# A nanobody against 3-dehydroquinate dehydratase

The starting design is a nanobody (VHH) that sits across both ends of the chain of 3-dehydroquinate dehydratase from *Nitrosococcus oceani*, and on the loops nearby.

Target sequence: MANLLVIHGPNLNLLGTREPKYYGSITLEAINSNLTHQAAQAGHHLTCFQANAEHILIEQIHSAAHQDIAFIIINPAAFTHTSIALRDALAAVAIPFIEVHLSNVHRREAFRRHSYFSDIAEGVISGLGPTGYELALQAVFARLLPP

Starting design: QVQLVESGGGLVQPGGSLRLSCAASGFTFLSGSNYNMGWFRQAPGQGLEAVAAIYASGGATYYADSVKGRFTISRDNSKNTLYLQMNSLRAEDTAVYYCAAKSVTSGYSGQPLLYWGQGTLVTVSS

This is the structural model for those sequences.
Amino acid sequence: MANLLVIHGPNLNLLGTREPKYYGSITLEAINSNLTHQAAQAGHHLTCFQANAEHILIEQIHSAAHQDIAFIIINPAAFTHTSIALRDALAAVAIPFIEVHLSNVHRREAFRRHSYFSDIAEGVISGLGPTGYELALQAVFARLLPP
Amino acid sequence: QVQLVESGGGLVQPGGSLRLSCAASGFTFLSGSNYNMGWFRQAPGQGLEAVAAIYASGGATYYADSVKGRFTISRDNSKNTLYLQMNSLRAEDTAVYYCAAKSVTSGYSGQPLLYWGQGTLVTVSS
């Protein structure tokens, strides 16, 4: 059994509750519940965390080092393109992670194509909506020792 | 090429202790390739059982319920070696013990490969 952590960046708490015809109807709570269930079925423990404030996300990453977290899935949201501090937090704790984006960042503005995380992530999943989290979780399972 | 070589097995009385070692070559614990490592065992006539693991993060560990509190997994990055300290040994701990390593990165091949050692026999008997 491994302890896993999913981190959601700013504004992801609004999924499914604000303008569903533009942002889809699935909530962050539904995503988290599904991932927690799939991890449990695979014999692992998964917790989820979301914050809008950069320093709170950094503190959660620091805490992960003391919580026996074996792997992280992170959607840094807008901090993808701006946060050297969050990047440095992930590098410092040296917990392997997969970077996820709901939208295809490569089909948007040029400034969205740069990520402060992708060069140190174990992989990147972009543009597959909430399914991207499930795919990331399967990739995490493939990187753990057999049960 | 990754190679894993176990040592430290042998015959021990119930209640005794052994320390298994797994020398790794072809990668380092501190290099740009991170590995989840662990110990598995196979008792006569049984399938493989996961015993303990230490994750690439270096702090996260797993123990099977049957060994929790008795066995301790650790690694020494300076010696590139994985250890299993086995205390309070019981007859049911008799098995061939295997070291395993799996990269957290897909590398060039796109698939994280699982590597096994040759095994070391532990016999717990009066």

Residues are numbered sequentially along each chain, not by an antibody scheme. The binder's CDR2 loop lies against target M1, A2, D68 to A70 and I95. CDR3 meets target F71 and P96 and the final stretch from A142 to P146, where binder N36 of CDR1 and F40 of the framework join it.

All structures and binding outcomes here are computed predictions, and none comes from an experiment.

## Step 1: S103G and G110L

Both mutations are in CDR3, where S103 only grazes target R143 and G110 has no lasting contact. The variant ranks about level with the start, which remains the running best.

G103 and L110 are just as peripheral. Elsewhere, binder T61 gains a backbone hydrogen bond to target D68 and binder S106 loses its bond to target R143, among shifts that may offset one another.

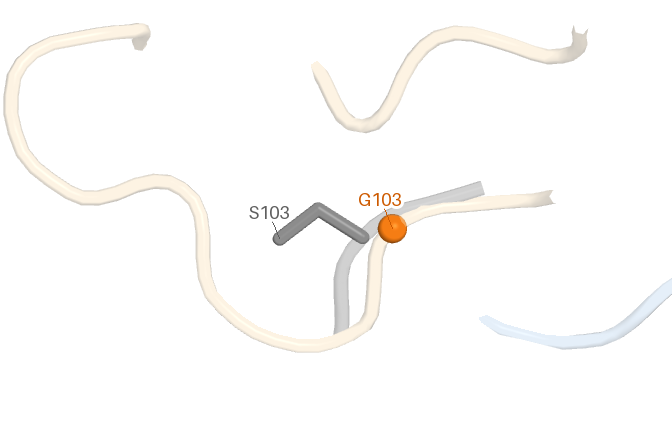
S103G, with no target residue near enough to draw; close-ups show old side chains in gray, new ones in orange and target residues in blue. Throughout, dashed lines are the polar contacts of just the one model drawn; the text goes by what most predictions agree on, which may be fewer bonds.

## Step 2: Y55I and T105H

In CDR2, Y55 hydrogen-bonds to the backbone of target M1 and rests against target A2, A70 and L144. T105, in CDR3, brushes target E122 and R143. The pair is predicted to diminish binding and is dropped.

The binder cannot be placed reliably, so its new contacts are unknown. Isoleucine lacks tyrosine's reach and flat ring, a plausible cost, though T105H may contribute.

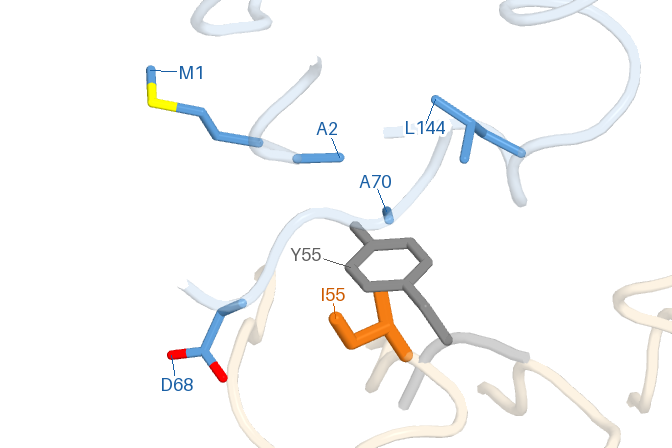
Y55I beside target M1, A2, D68, A70 and L144.

## Step 3: S57I and S103E

S57, in CDR2, bonds to the backbone of target I69 and touches target I95, while S103 skims target R143. This variant ranks better and becomes the running best.

I57 gives up the hydrogen bond but lies against target A94, I95 and P96, and E103 has no steady partner. Binder T61 gains a backbone bond to target D68, although binder V104 leaves target F71 and P96. Covering a nonpolar loop with isoleucine may explain the gain, but neither mutation is tested alone.

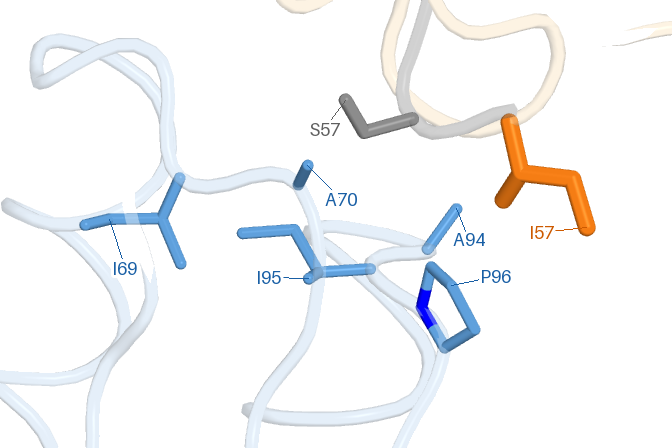
S57I with target I69, A70, A94, I95 and P96.

## Step 4: G38W, Y55V, I57V and G59R

G38, in CDR1, and G59, in CDR2, lightly touch target L145 and D68, respectively. Y55 sits against the target's N-terminus, and I57 covers target A94 to P96. The result is a far poorer predicted binder and is discarded.

No dependable pose emerges. Both valines shrink side chains that make contact, while bulky replacements for the glycines could crowd the interface or distort the binder.

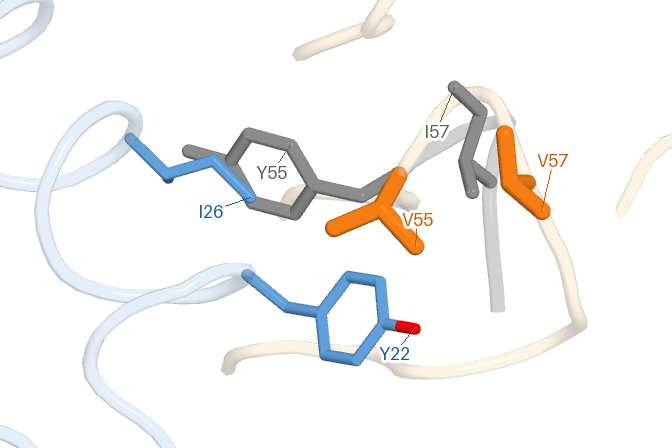
Y55V and I57V near target Y22 and I26, with the old binder overlaid on the new pose.

## Step 5: Y55F and A60V

Y55 bonds to the backbone of target M1, and A60, also in CDR2, fits against target D68 and A70. Together the mutations are expected to hurt badly, so neither is kept.

The modelled placement is uncertain. Phenylalanine keeps the ring but loses the hydroxyl, and valine adds branching where room may be scarce. Either could be responsible.

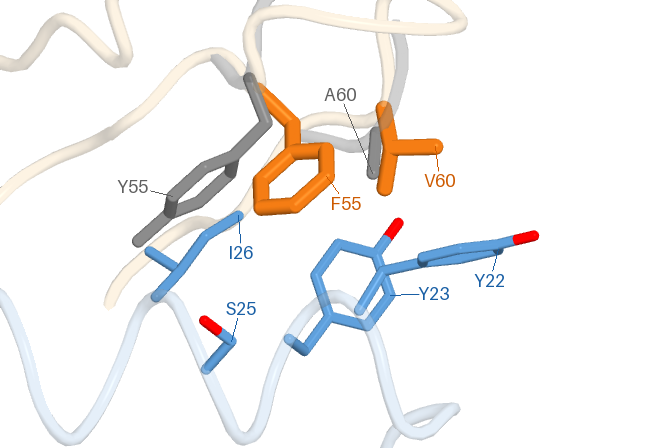
Y55F and A60V near target Y22, Y23, S25 and I26, with the old binder overlaid on the new pose.

## Step 6: G58N and K102R

G58, in CDR2, just reaches target A94. K102, in CDR3, bonds to the backbone of target A142 and L144 and lies along target R143. The variant ranks worse, leaving the step 3 design in place.

Without a trustworthy pose, contacts cannot explain the loss. Asparagine may disturb a turn that needs glycine, or arginine may fit differently from lysine.

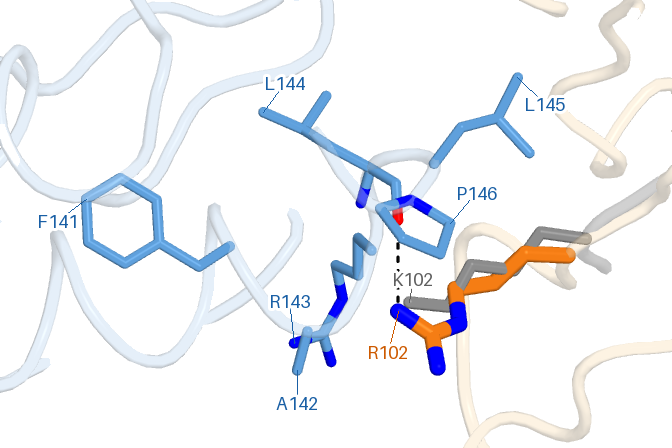
K102R beside target F141 through P146.

## Step 7: I57G, K102R, G107Y and L114A

I57 covers target A94 to P96, and K102 bonds to the end of the target's last helix. Further along CDR3, G107 grazes target R143 and L114 leans on target P146. The combination is predicted to destabilize the complex severely and is set aside.

The new arrangement is too uncertain to read. Trimming binder positions 57 and 114 removes nonpolar surface, and tyrosine could reshape CDR3, but this step cannot separate those effects.

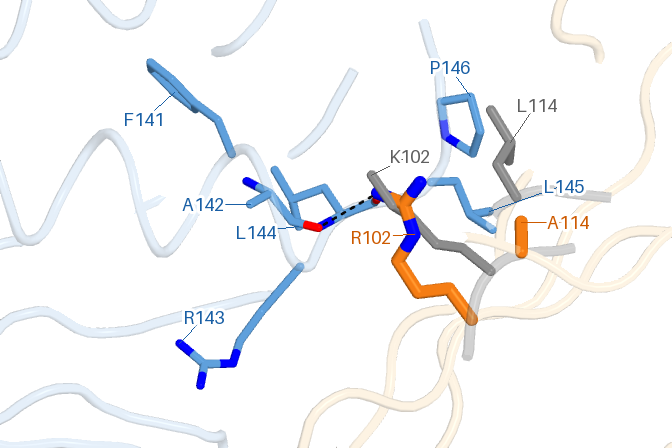
K102R and L114A with target F141 through P146.

## Step 8: M37I and P112L

M37, in CDR1, has only a glancing contact with target L145, whereas P112, in CDR3, rests on target R143. This pair ranks far worse than the running best and is not carried forward.

No reliable placement is found. The cause may lie within the binder, since isoleucine branches close to the backbone and leucine replaces a compact, rigid ring with a longer side chain.

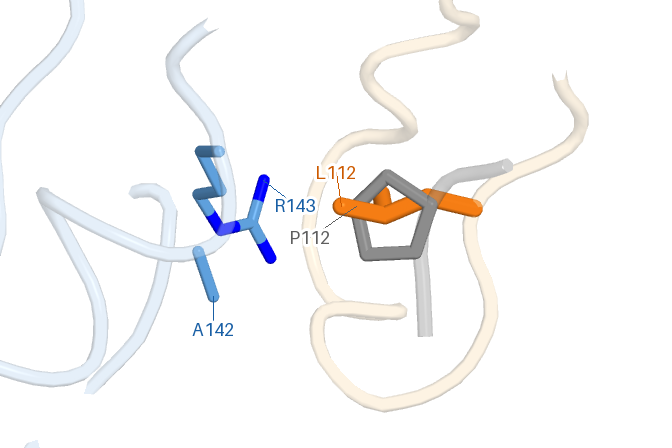
P112L next to target A142 and R143.

## Step 9: S31T and K102R

S31, in CDR1, has no regular target partner, while K102 bonds to the backbone of target A142 and L144. Predicted binding is essentially unchanged, and the step 3 design stays.

T31 remains off the interface. R102 keeps lysine's bonds and adds packing against target A142, suggesting that either positive side chain suits the exposed carbonyls at a helix end. Among other shifts, binder Y55 loses its bond to target M1, so that bond may be dispensable.

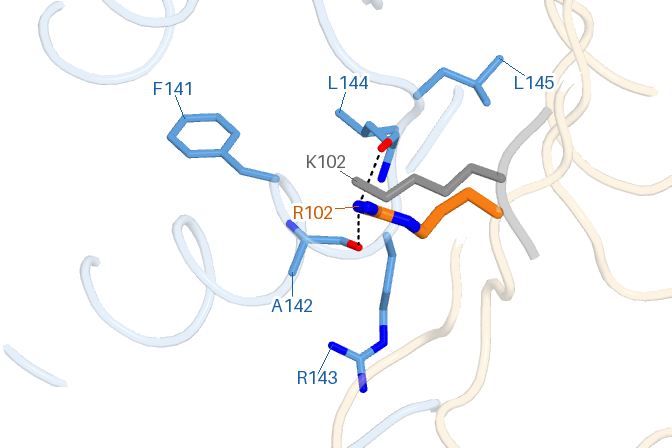
K102R alongside target F141 through L145.

## Step 10: K102R and P112G

K102 and P112 both lie against target R143, with the lysine also bonding to the neighboring target backbone. The mutations are expected neither to help nor to hurt, and are not adopted.

R102 bonds to target L144 but not A142, and G112 loses steady contact. The backbones of binder G58 and V104 gain bonds to target A94 and R143, respectively, which may compensate. Proline itself appears unnecessary here.

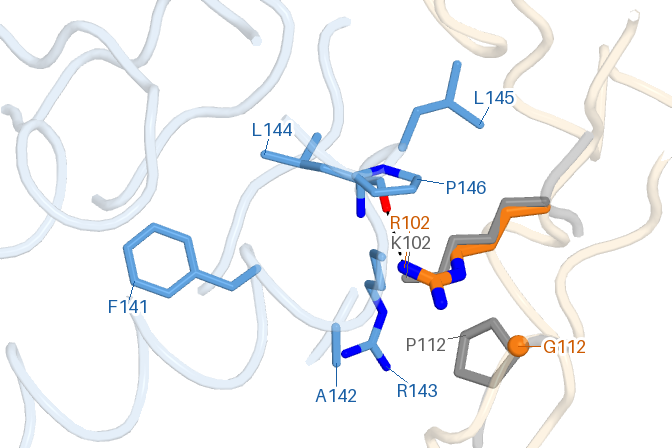
K102R and P112G with target F141 through P146.

## Step 11: M37Y, T61Y, Y62W and L114I

M37 brushes target L145, and L114 meets target P146. In CDR2, T61 hydrogen-bonds to target D68 and Y62 lies over target M1 and A2. These mutations are predicted to diminish binding sharply, and the running best stands.

The pose is unreliable. Larger aromatics may overfill the site or strain the binder, and T61Y removes a short polar side chain suited to aspartate, but no single cause can be assigned.

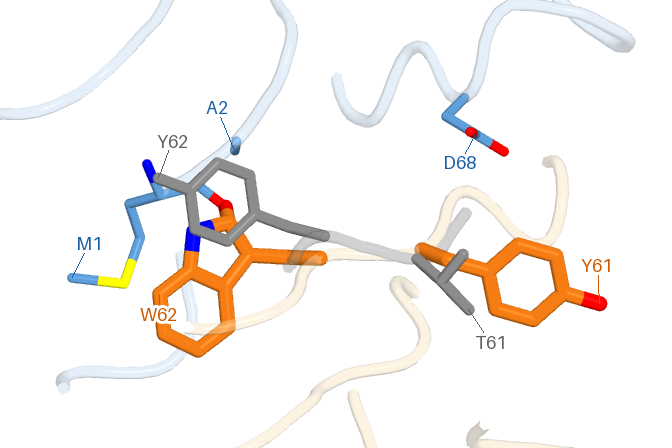
Y62W and T61Y by target M1, A2 and D68.

## Step 12: I57G and K102R

I57 lies on target A94, I95 and P96, and K102 engages target A142 to L144. The pair is predicted to boost binding greatly, and this becomes the running best.

G57 only skims target V93 and A94. R102 retains the backbone bonds and extends to target L145, while binder V104 settles against target F71, P96 and E122.

Because K102R brings no gain in steps 9 and 10, I57G or its pairing with arginine probably matters. Isoleucine may offer useful packing while holding V104 away, a compromise that glycine would relieve. Step 7 contains these same mutations, so its loss traces to adding G107Y, L114A or both.

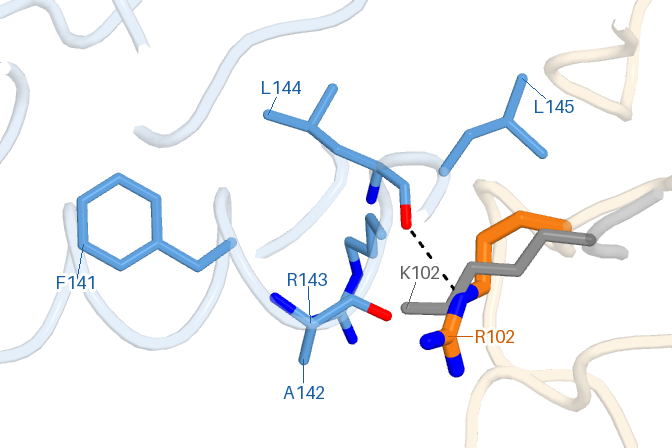
K102R against target F141 through L145.

## Step 13: L30S, G32F, E103G and S106G

L30 and G32, in CDR1, have no persistent target contact. In CDR3, E103 grazes target R143 and S106 hydrogen-bonds to it. The variant is a better predicted binder, and all its mutations are carried forward.

S30 and F32 stay off the target, and both glycines merely brush target R143. Binder N36 gains contact with target L145, and binder Q111 with target A142, though binder V104 leaves target E122. The benefit is probably indirect, perhaps through loop shape.

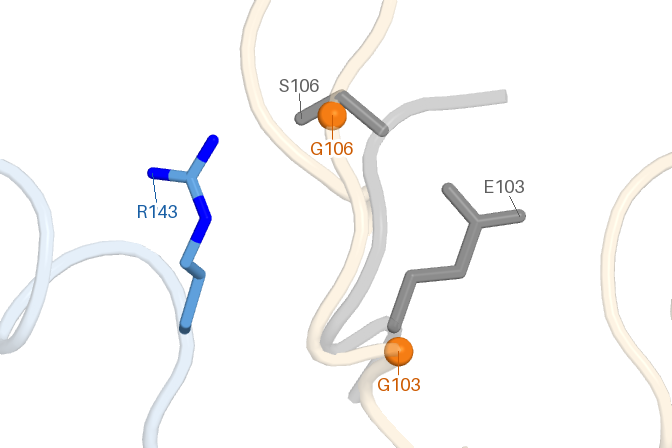
S106G and E103G near target R143.

## Step 14: A60H and A100L

A60 sits against target D68, and A100, at the base of CDR3, scarcely reaches target L145. Enlarging both gives a design that ranks far worse, so the step 13 design is retained.

H60 bonds to the backbone of target D68 and contacts target A70, while L100 only grazes target L145 and P146. However, binder Y55 and T61 lose their bonds to target M1 and D68, and binder N36 leaves target L145. The added bulk may displace neighbors, outweighing its own new contacts.

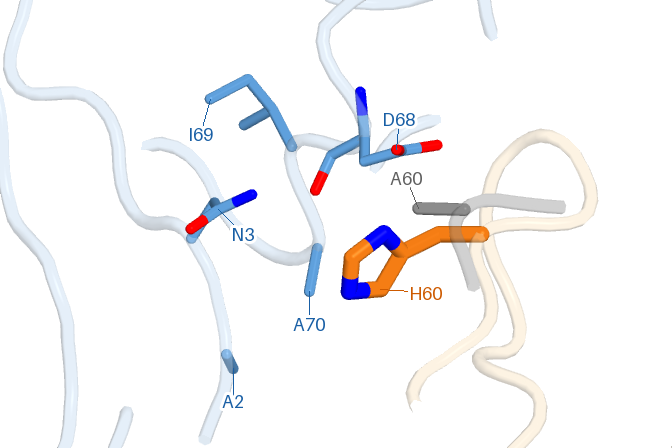
A60H among target A2, N3, D68, I69 and A70.

## Step 15: T105S and P112G

T105 hydrogen-bonds to target E122, and P112 rests against target R143. The ranking hardly moves, and the running best is unchanged.

S105 preserves the bond, suggesting that threonine's methyl group adds little. G112 just touches target A142 and, as in step 10, seems tolerated.

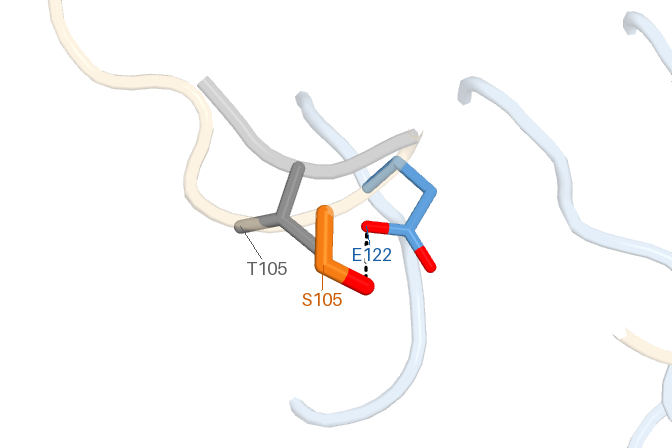
T105S beside target E122.

## Step 16: S30L and G103S

These mutations restore starting residues at S30, which is off the interface, and G103, which skims target R143. They are expected to hurt and are not kept.

L30 and S103 make no new contacts, but binder Q111 loses target A142. Direct contacts explain little here, and a change in loop shape is only a possibility.

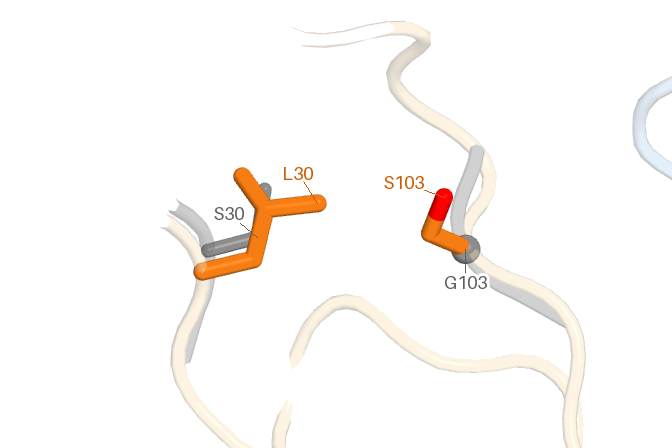
G103S and S30L, with no target residue near enough to draw.

## The final design

The best design overall comes from step 13. It ranks far better than the start, has a confidently predicted interface, and differs by L30S, G32F, S57G, K102R, S103G and S106G.

Final sequence: QVQLVESGGGLVQPGGSLRLSCAASGFTFSSFSNYNMGWFRQAPGQGLEAVAAIYAGGGATYYADSVKGRFTISRDNSKNTLYLQMNSLRAEDTAVYYCAARGVTGGYSGQPLLYWGQGTLVTVSS

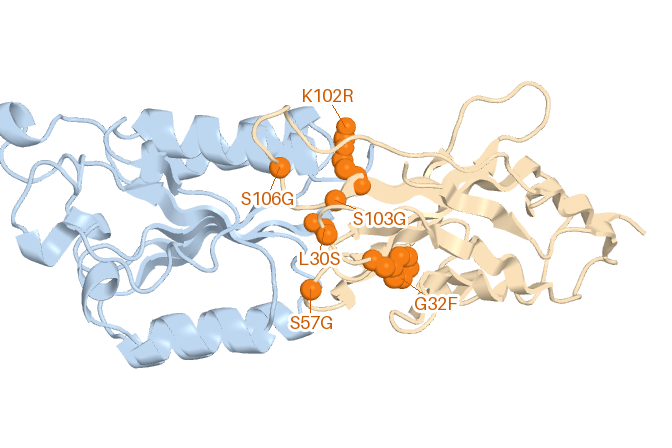
The whole final complex, with the target pale blue, the binder pale orange and side chains that differ from the start as orange spheres.

## What this target wants

At the target's C-terminal end, the predictions favor hydrogen bonds to backbone, flanked by nonpolar packing. Binder position 102 suits a long positive side chain reaching target A142 and L144, while polar binder N36 bonds to target R143. Hydrophobic binder F40 and L114 together cover target L145 and P146, and binder V104 covers target F71 and P96. A small hydroxyl side chain at binder 105 serves target E122.

In CDR2, the predictions favor Y55 and Y62 against the target's N-terminus, with small residues between them. Binder G57 and G58 lie by target A94, and binder A60 and T61 by target D68.

Every variant that replaces binder Y55 or L114, enlarges A60 or alters M37 ranks lower. Those mutations always come with others, so individual blame is uncertain, but the predictions favor leaving these positions alone and avoiding extra bulk at binder 58 to 62.